# Fitting a nanobody to a Sphingomonadales MPN domain

The site on this MPN domain-containing protein from Sphingomonadales posed a mixed chemical problem: a helix and its neighbouring loops presented nonpolar side chains interspersed with charged ones. A binder had to cover the greasy surface while accommodating charges of both signs.

The target sequence was: MTTVLDKARQEPLDPQQARVSAMIAYLRRTVLAAPQGCERFHAIFVDDRRAFLADATLGEGGSAALSVRMRHLFAKALSVGANGLIIAHNHPSGDCRPSAKDIVSTRRLKEIAVALDIELIDHLIITESAVYSMRAGGNL

The starting nanobody was: DVQLVESGGGLVQPGGSLRLSCAASESIFKYGLMAWYRQGPGEQRELVAVIFRNGFPYYADSVKGRFTISRDNAKNMVYLLMSNLRPEDTAVYYCNRNFRDPWGQGTQVTVSS

Predicted structure:
């Protein structure tokens, strides 16, 4: 007989939160697979219930101009009918704290997303040992 | 005209194994993410496992190490291999993309001695 305590220990996430958790795990795996010393930016596009629509690598290693990356990001978002974005990148240094450039870029991404009625759900900075959330850090 | 057909359920003893199958229409399968959910008596549906188009899996903590999700993209099939089954795994199992209508009929898994 399963006790109430056993069920509480195994309490499931609500389905929406579970989907977000799965997508965060996917983002982590994807950006940490970047070649050593490289930053990889990856995005997941979701609908109004945060169901997965598509994903895309936005850049790796070097950088294209910011405006070019954002045009491609939002073109993809519109083409798949996205209501929300989850974005991640890694820091090869192992330090998940955002740079000033990361913070400025995130705020600009949010401004553009808002103008298009798209939610920037979060921007995660991921290392082997830790994850930094722009939303939890007050940068979103 | 969207079809989600689950199969492979049954009655097994604790510690046993089952392999569930899900046939999905191409219109559902093309989105590249498929999942298994389960619902026990009087409970809400809960996520069991997710598989992305490239084969990356994600598991709920309650089934990690015991269940394996896989997919055959050529056949538009998703599978759930359940090993070391426990009575608390008893549920109707559903495959779905978005936790949205329509759902298939599901397949019953019952684990009891």
């Amino acid at each position: 007989m399963t006790t109430v305590l056993d069920k509480a220990r195994q309490e499931p996430l609500d389905p929406q939160q579970a989907r977000v958790s799965a997508m965060i795990a996917y983002l982590r795996r994807t950006v940490l697979a970047a070649p050593q010393g490289c930053e990889r930016f990856h995005a997941i596009f979701v609908d109004d219930r945060r169901a997965f629509l598509a994903d895309a690598t936005l850049g790796e290693g070097g950088s294209a101009a910011l405006s070019v990356r954002m045009r491609h990001l939002f073109a993809k978002a519109l083409s798949v009918g996205a209501n929300g974005l989850i974005i991640a990148h890694n820091h090869p240094s192992g330090d998940c704290r955002p740079s000033a450039k990361d913070i400025v870029s995130t705020r600009r991404l949010k401004e553009i997303a808002v103008a298009l009625d798209i939610e920037l759900i979060d921007h995660l900075i991921i290392t082997e040992s830790a994850v930094y959330s722009m939303r939890a850090g007050g940068n979103l | 005209d969207v079809q989600l057909v689950e199969s492979g359920g049954g009655l097994v003893q604790p510690g046993g194994s089952l392999r569930l199958s899900c046939a999905a229409s191409e219109s559902i399968f093309k989105y590249g993410l498929m999942a298994w959910y389960r619902q026990g008596p009087g409970e809400q549906r809960e996520l069991v496992a997710v598989i992305f188009r490239n084969g990356f899996p994600y598991y709920a903590d309650s089934v990690k190490g015991r269940f394996t999700i896989s997919r055959d993209n050529a056949k538009n099939m998703v599978y759930l291999l359940m090993s070391n089954l426990r009575p608390e795994d008893t549920a109707v199992y559903y495959c779905n993309r978005n936790f949205r209508d329509p759902w298939g009929q599901g397949t019953q898994v019952t684990v009891s001695s």

Nothing was measured, and every structure and outcome here was predicted by a model. Numbering runs sequentially along each chain, without an antibody scheme. Each trial tested a replacement on the best design so far, called the reference.

## The CDR loops across the site

Trial 1 made Y31R in CDR1, where the tyrosine only grazed target F52 and L53. Bearing this replacement, the binder was predicted to bind far less strongly. It could not be placed reliably, and such marginal starting contacts did not explain the loss.

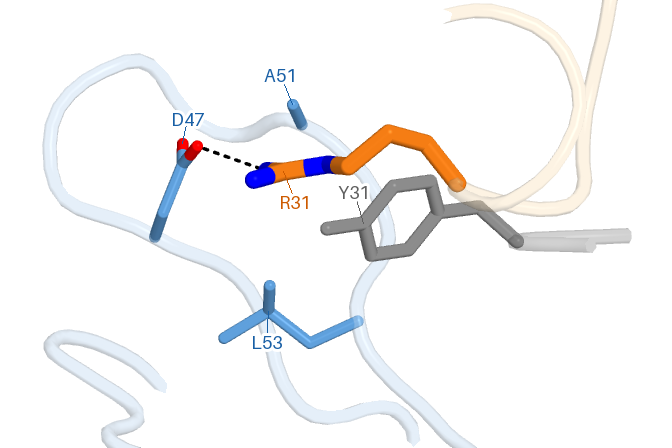
Y31R near target D47, A51 and L53, with the old side chain gray, the new one orange and target residues blue. Each close-up shows one of several predicted models, with close polar atoms joined by dashes; the text goes by what most predictions agree on, which may be fewer bonds.

Trial 2 made F52M in the binder's CDR2, where the ring lay against target M23, Y26 and F52. This likely made the nanobody a looser binder than the reference. No dependable pose emerged, but a flexible methionine may have fitted the aromatic patch less well than a flat ring.

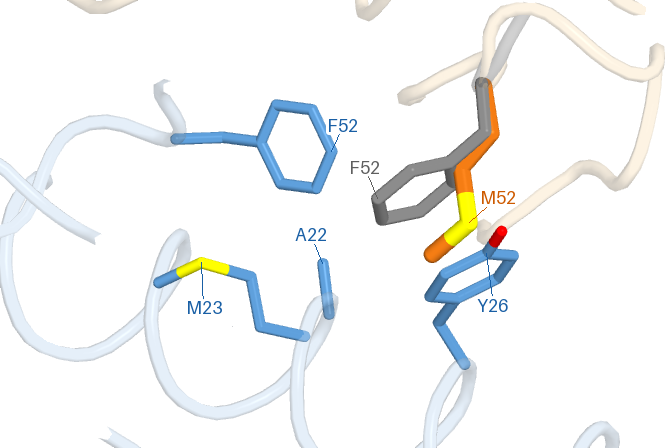
Binder F52M laid onto the reference pose, with target A22, M23, Y26 and F52.

Trial 3, F56M, replaced another CDR2 ring, which rested on target A25, Y26 and R29. It made predicted binding weaker and left the pose uncertain. Methionine probably offered the helix less of a broad face.

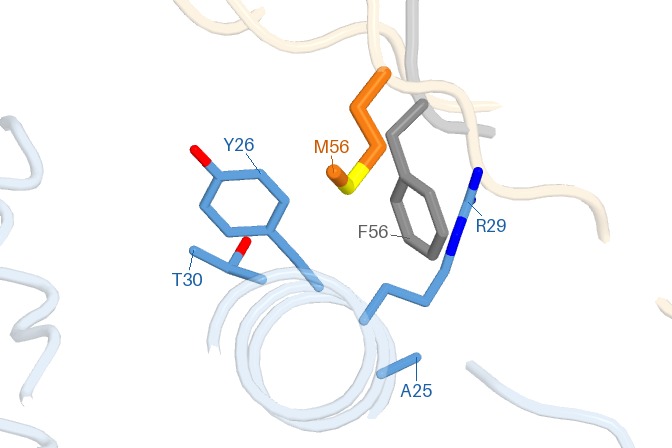
F56M beside target A25, Y26, R29 and T30.

Trial 4 made R100K in CDR3, where arginine formed salt bridges with target D47 and D48 while lying against the like-charged R49. The lysine variant was a weaker predicted hit than the reference, with no trustworthy pose. Lysine may have kept the repulsion while pairing less well with the aspartates.

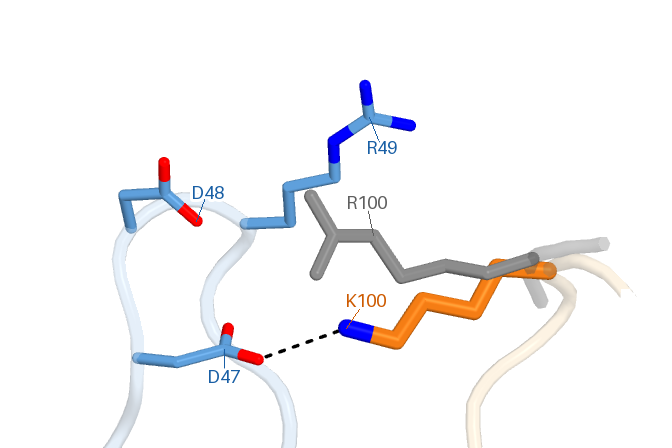
R100K beside target D47, D48 and R49.

Trial 5, N98L, changed a CDR3 asparagine that touched target A51. In this variant, modelled recognition was far poorer, so the starting design remained the reference. Its contacts were unresolved, but the bulkier, nonpolar leucine may have fitted badly against the target loop.

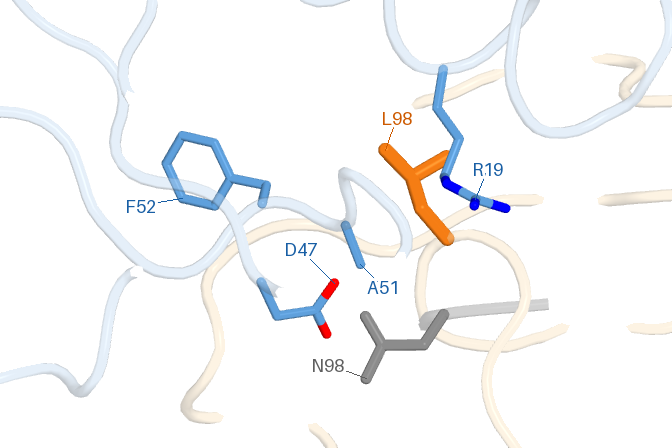
N98L laid onto the reference pose, with target R19, D47, A51 and F52.

## CDR2 and CDR1 along the helix

Trial 6 made N54D in CDR2, where asparagine just brushed target Y26. With this replacement, the binder was predicted to bind far more strongly, and it became the reference. D54 formed a salt bridge with target R29. Aspartate is nearly the same size as asparagine, so it probably added attraction without disturbing the nearby rings.

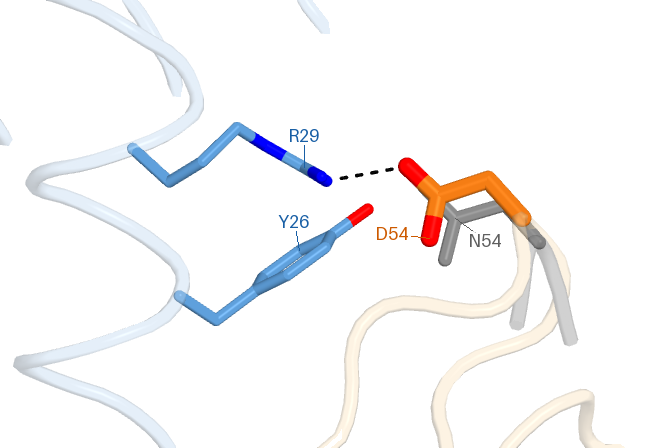
N54D beside target Y26 and R29.

Trial 7, F52N, returned to the binder ring that met target M23, Y26 and F52. It likely made the nanobody a much looser binder, and no reliable pose was found. A small polar amide presumably covered this nonpolar patch poorly, consistent with the preference for a ring suggested by methionine.

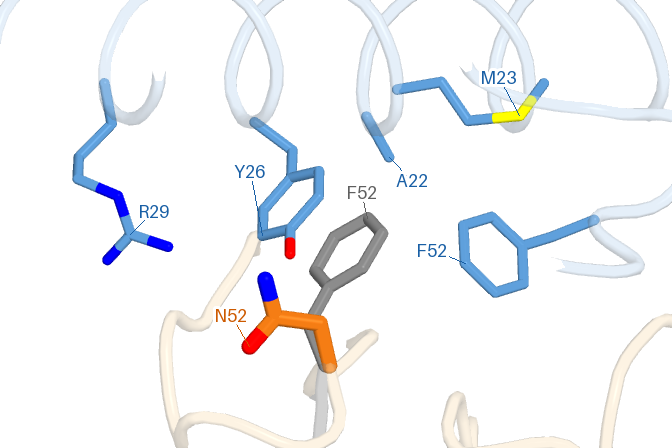
Binder F52N laid onto the reference pose, with target A22, M23, Y26, R29 and F52.

Trial 8 made F56I at the ring covering target A25, Y26 and R29. It made computed binding much weaker, with the placement in doubt. Isoleucine is hydrophobic but branches close to the backbone, so it may have lacked the necessary reach and flatness.

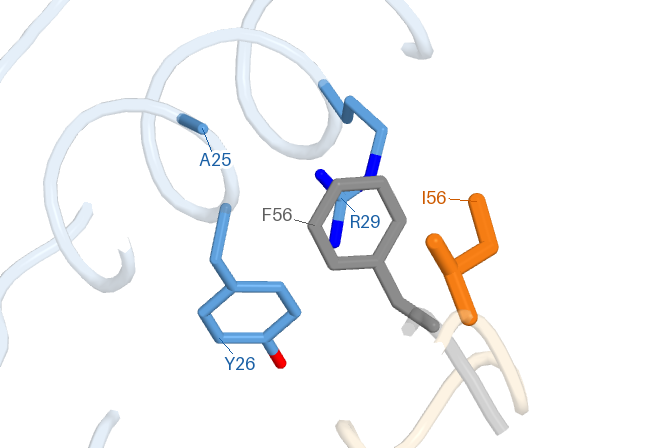
F56I beside target A25, Y26 and R29.

Trial 9, L33F, enlarged a CDR1 leucine that touched target F52. This binder was a far weaker predicted hit than the reference. Crowding by the rigid ring was a plausible cause, though no dependable pose was available to show it.

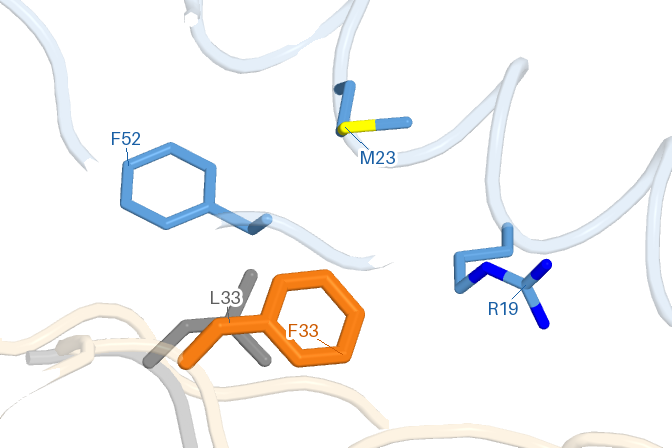
L33F beside target R19, M23 and F52.

## CDR3 among the charged residues

Trial 10, R100G, removed the side chain that bridged to target D47 and D48, sat near R49 and, in this reference, touched A51. Predicted recognition improved, and N54D/R100G became the reference. G100 made no persistent target contact. Relief from repulsion by R49, or greater backbone freedom, may have outweighed the lost salt bridges, which often contribute little when exposed to water.

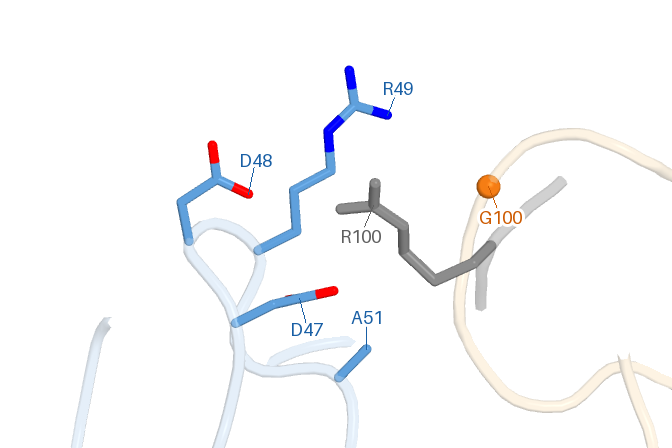
R100G beside target D47, D48, R49 and A51.

Trial 11 made F99E next door, where the ring lay on target P15. Bearing glutamate, the binder was predicted to bind far more strongly, and N54D/F99E/R100G became the reference. E99 kept the P15 contact, reached target Q16 and formed a salt bridge with target R19, which binder L33 now also touched. The acid probably supplied a charge partner while its carbon stem preserved some packing.

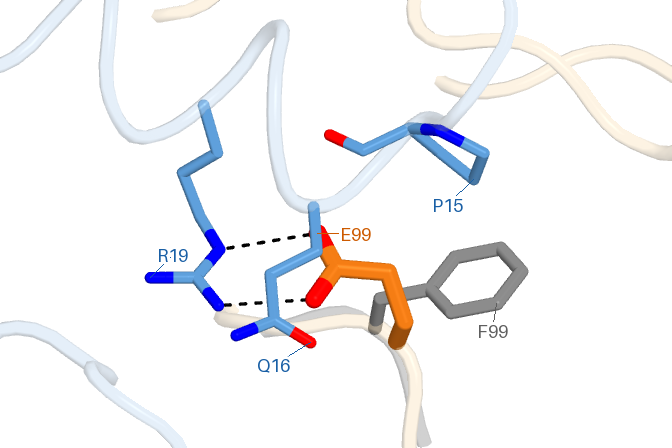
F99E beside target P15, Q16 and R19.

Trial 12, R97Q, replaced an arginine that formed a salt bridge with target D47 and a hydrogen bond to the backbone of target F52. It likely made the nanobody a far looser binder. Q97 held no lasting contact, and binder Y31, L33 and Y37 lost their packing against target L53, R19 and P15, respectively. The arginine seemed to be an anchor that shorter, neutral glutamine could not replace.

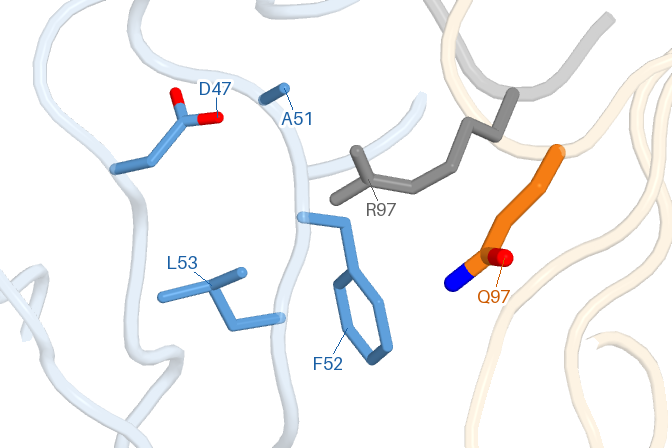
R97Q beside target D47, A51, F52 and L53.

## The centre and edges of the interface

Trial 13 repeated L33F, with the leucine now nestled against target R19, M23 and F52. It again made predicted binding much weaker. F33 kept R19 and F52 but lost M23, while binder R97 lost its backbone hydrogen bond and E99 its contact with target Q16. The larger ring may have wedged the surfaces apart.

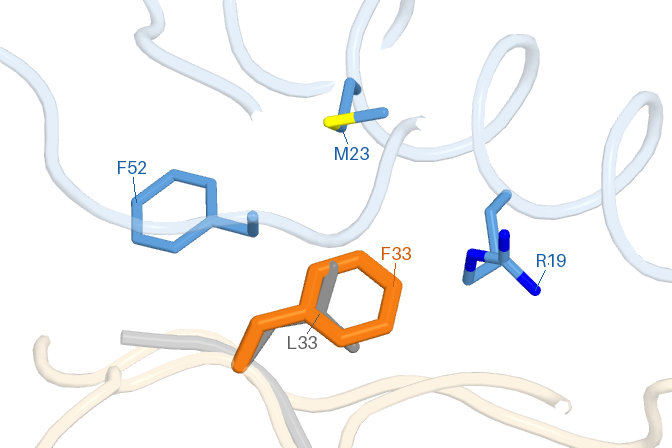
L33F among target R19, M23 and F52.

Trial 14 made G100P, where glycine scarcely met target R49. The proline variant was a far weaker computed hit than the reference. P100 lay against R49, but binder R97 lost its salt bridge to target D47, and L33 and E99 parted from target R19 and Q16, respectively. Proline's constrained backbone probably distorted CDR3.

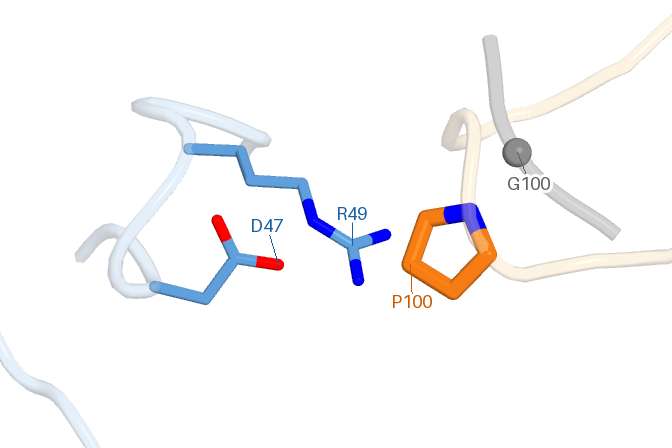
G100P beside target D47 and R49.

Trial 15, F56L, revisited the ring on target A25, Y26 and R29. In this variant, modelled recognition was far poorer and the pose unresolved. Methionine, isoleucine and leucine had all fallen short, suggesting that aromatic shape mattered beyond hydrophobicity.

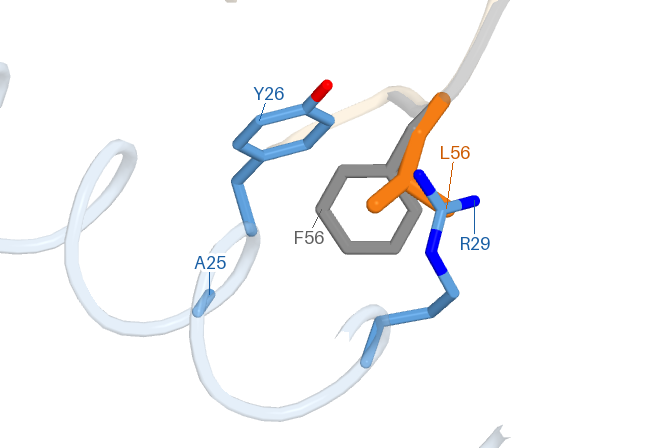
F56L laid onto the reference pose, with target A25, Y26 and R29.

Trial 16 made Y58D in CDR2, where tyrosine covered target S21, A22 and A25. With aspartate there, the binder was expected to bind far less strongly. It adopted a different pose, in which D58 touched target A51 and formed a salt bridge with R19. That pairing apparently could not make up for losing a ring over the helix's small side chains.

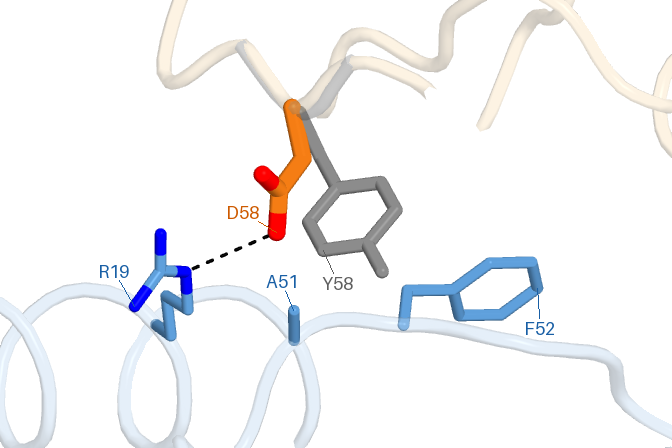
Y58D with the old binder laid onto the new pose, beside target R19, A51 and F52.

Trial 17, Y31M, changed the tyrosine that now rested on target L53. It likely made the nanobody a much looser binder. M31 still touched L53, but binder R97 lost both its salt bridge and its hydrogen bond, and L33 lost target R19. The ring may have braced neighbouring binder residues, which would also fit the Y31R result.

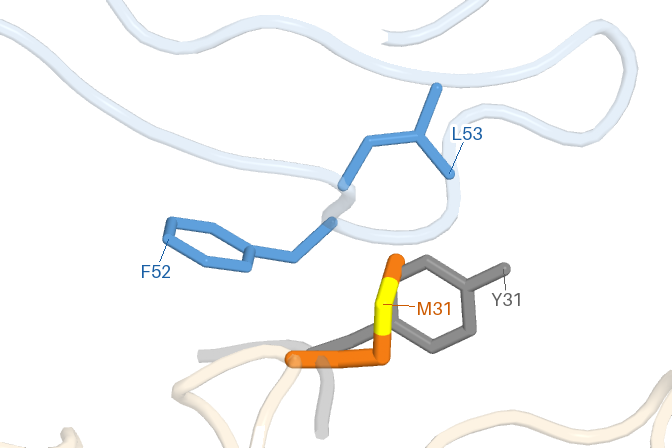
Y31M beside target F52 and L53.

Trial 18, G100R, restored arginine where glycine skimmed target R49. It made predicted binding much weaker. R100 paired with target D47 and touched L53, but the pose shifted, separating binder Y31, L33 and Y37 from target L53, R19 and P15, respectively. The long cation seemed to gain its contacts at the expense of the wider fit.

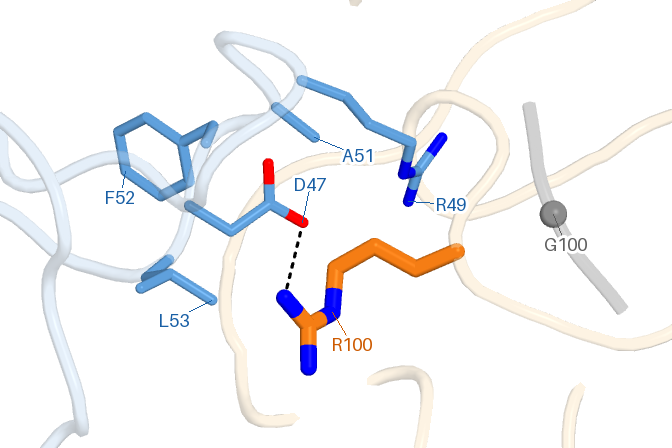
G100R with the old binder laid onto the new pose, beside target D47, R49, A51, F52 and L53.

## The interface as a whole

The best design was N54D/F99E/R100G, with a confidently modelled interface and far stronger predicted binding than the start.

Its sequence was: DVQLVESGGGLVQPGGSLRLSCAASESIFKYGLMAWYRQGPGEQRELVAVIFRDGFPYYADSVKGRFTISRDNAKNMVYLLMSNLRPEDTAVYYCNRNEGDPWGQGTQVTVSS

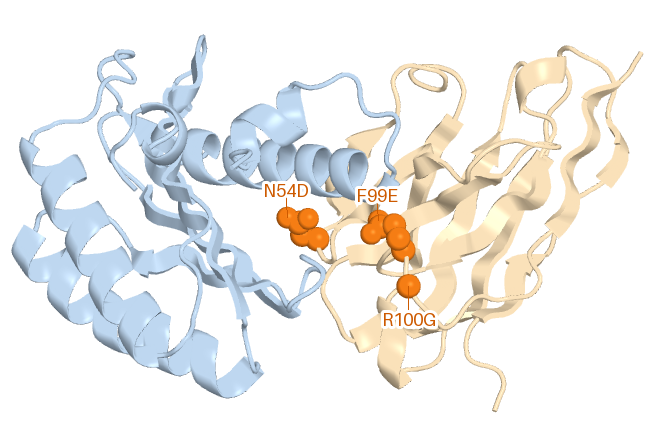
The final complex, with the target pale blue, the binder pale orange and the side chains changed by N54D/F99E/R100G as orange spheres.

The predictions favored aromatic rings at binder positions 52, 56 and 58 along the target helix, leucine at 33, and tyrosine at 31 beside target L53. Binder Y37, L47 and V50 added packing but were never varied. Around this core, the preferred charges were acids at 54 and 99, facing target R29 and R19, and arginine at 97, facing target D47. CDR3 fared best with a compact asparagine at 98 and a flexible glycine at 100.

The predictions argued against trading the rings at 31, 52, 56 and 58 for nonaromatic side chains, adding bulk at 33 or 98, neutralizing 97, or placing proline or a positive charge at 100. They favored new salt bridges only where the existing packing survived.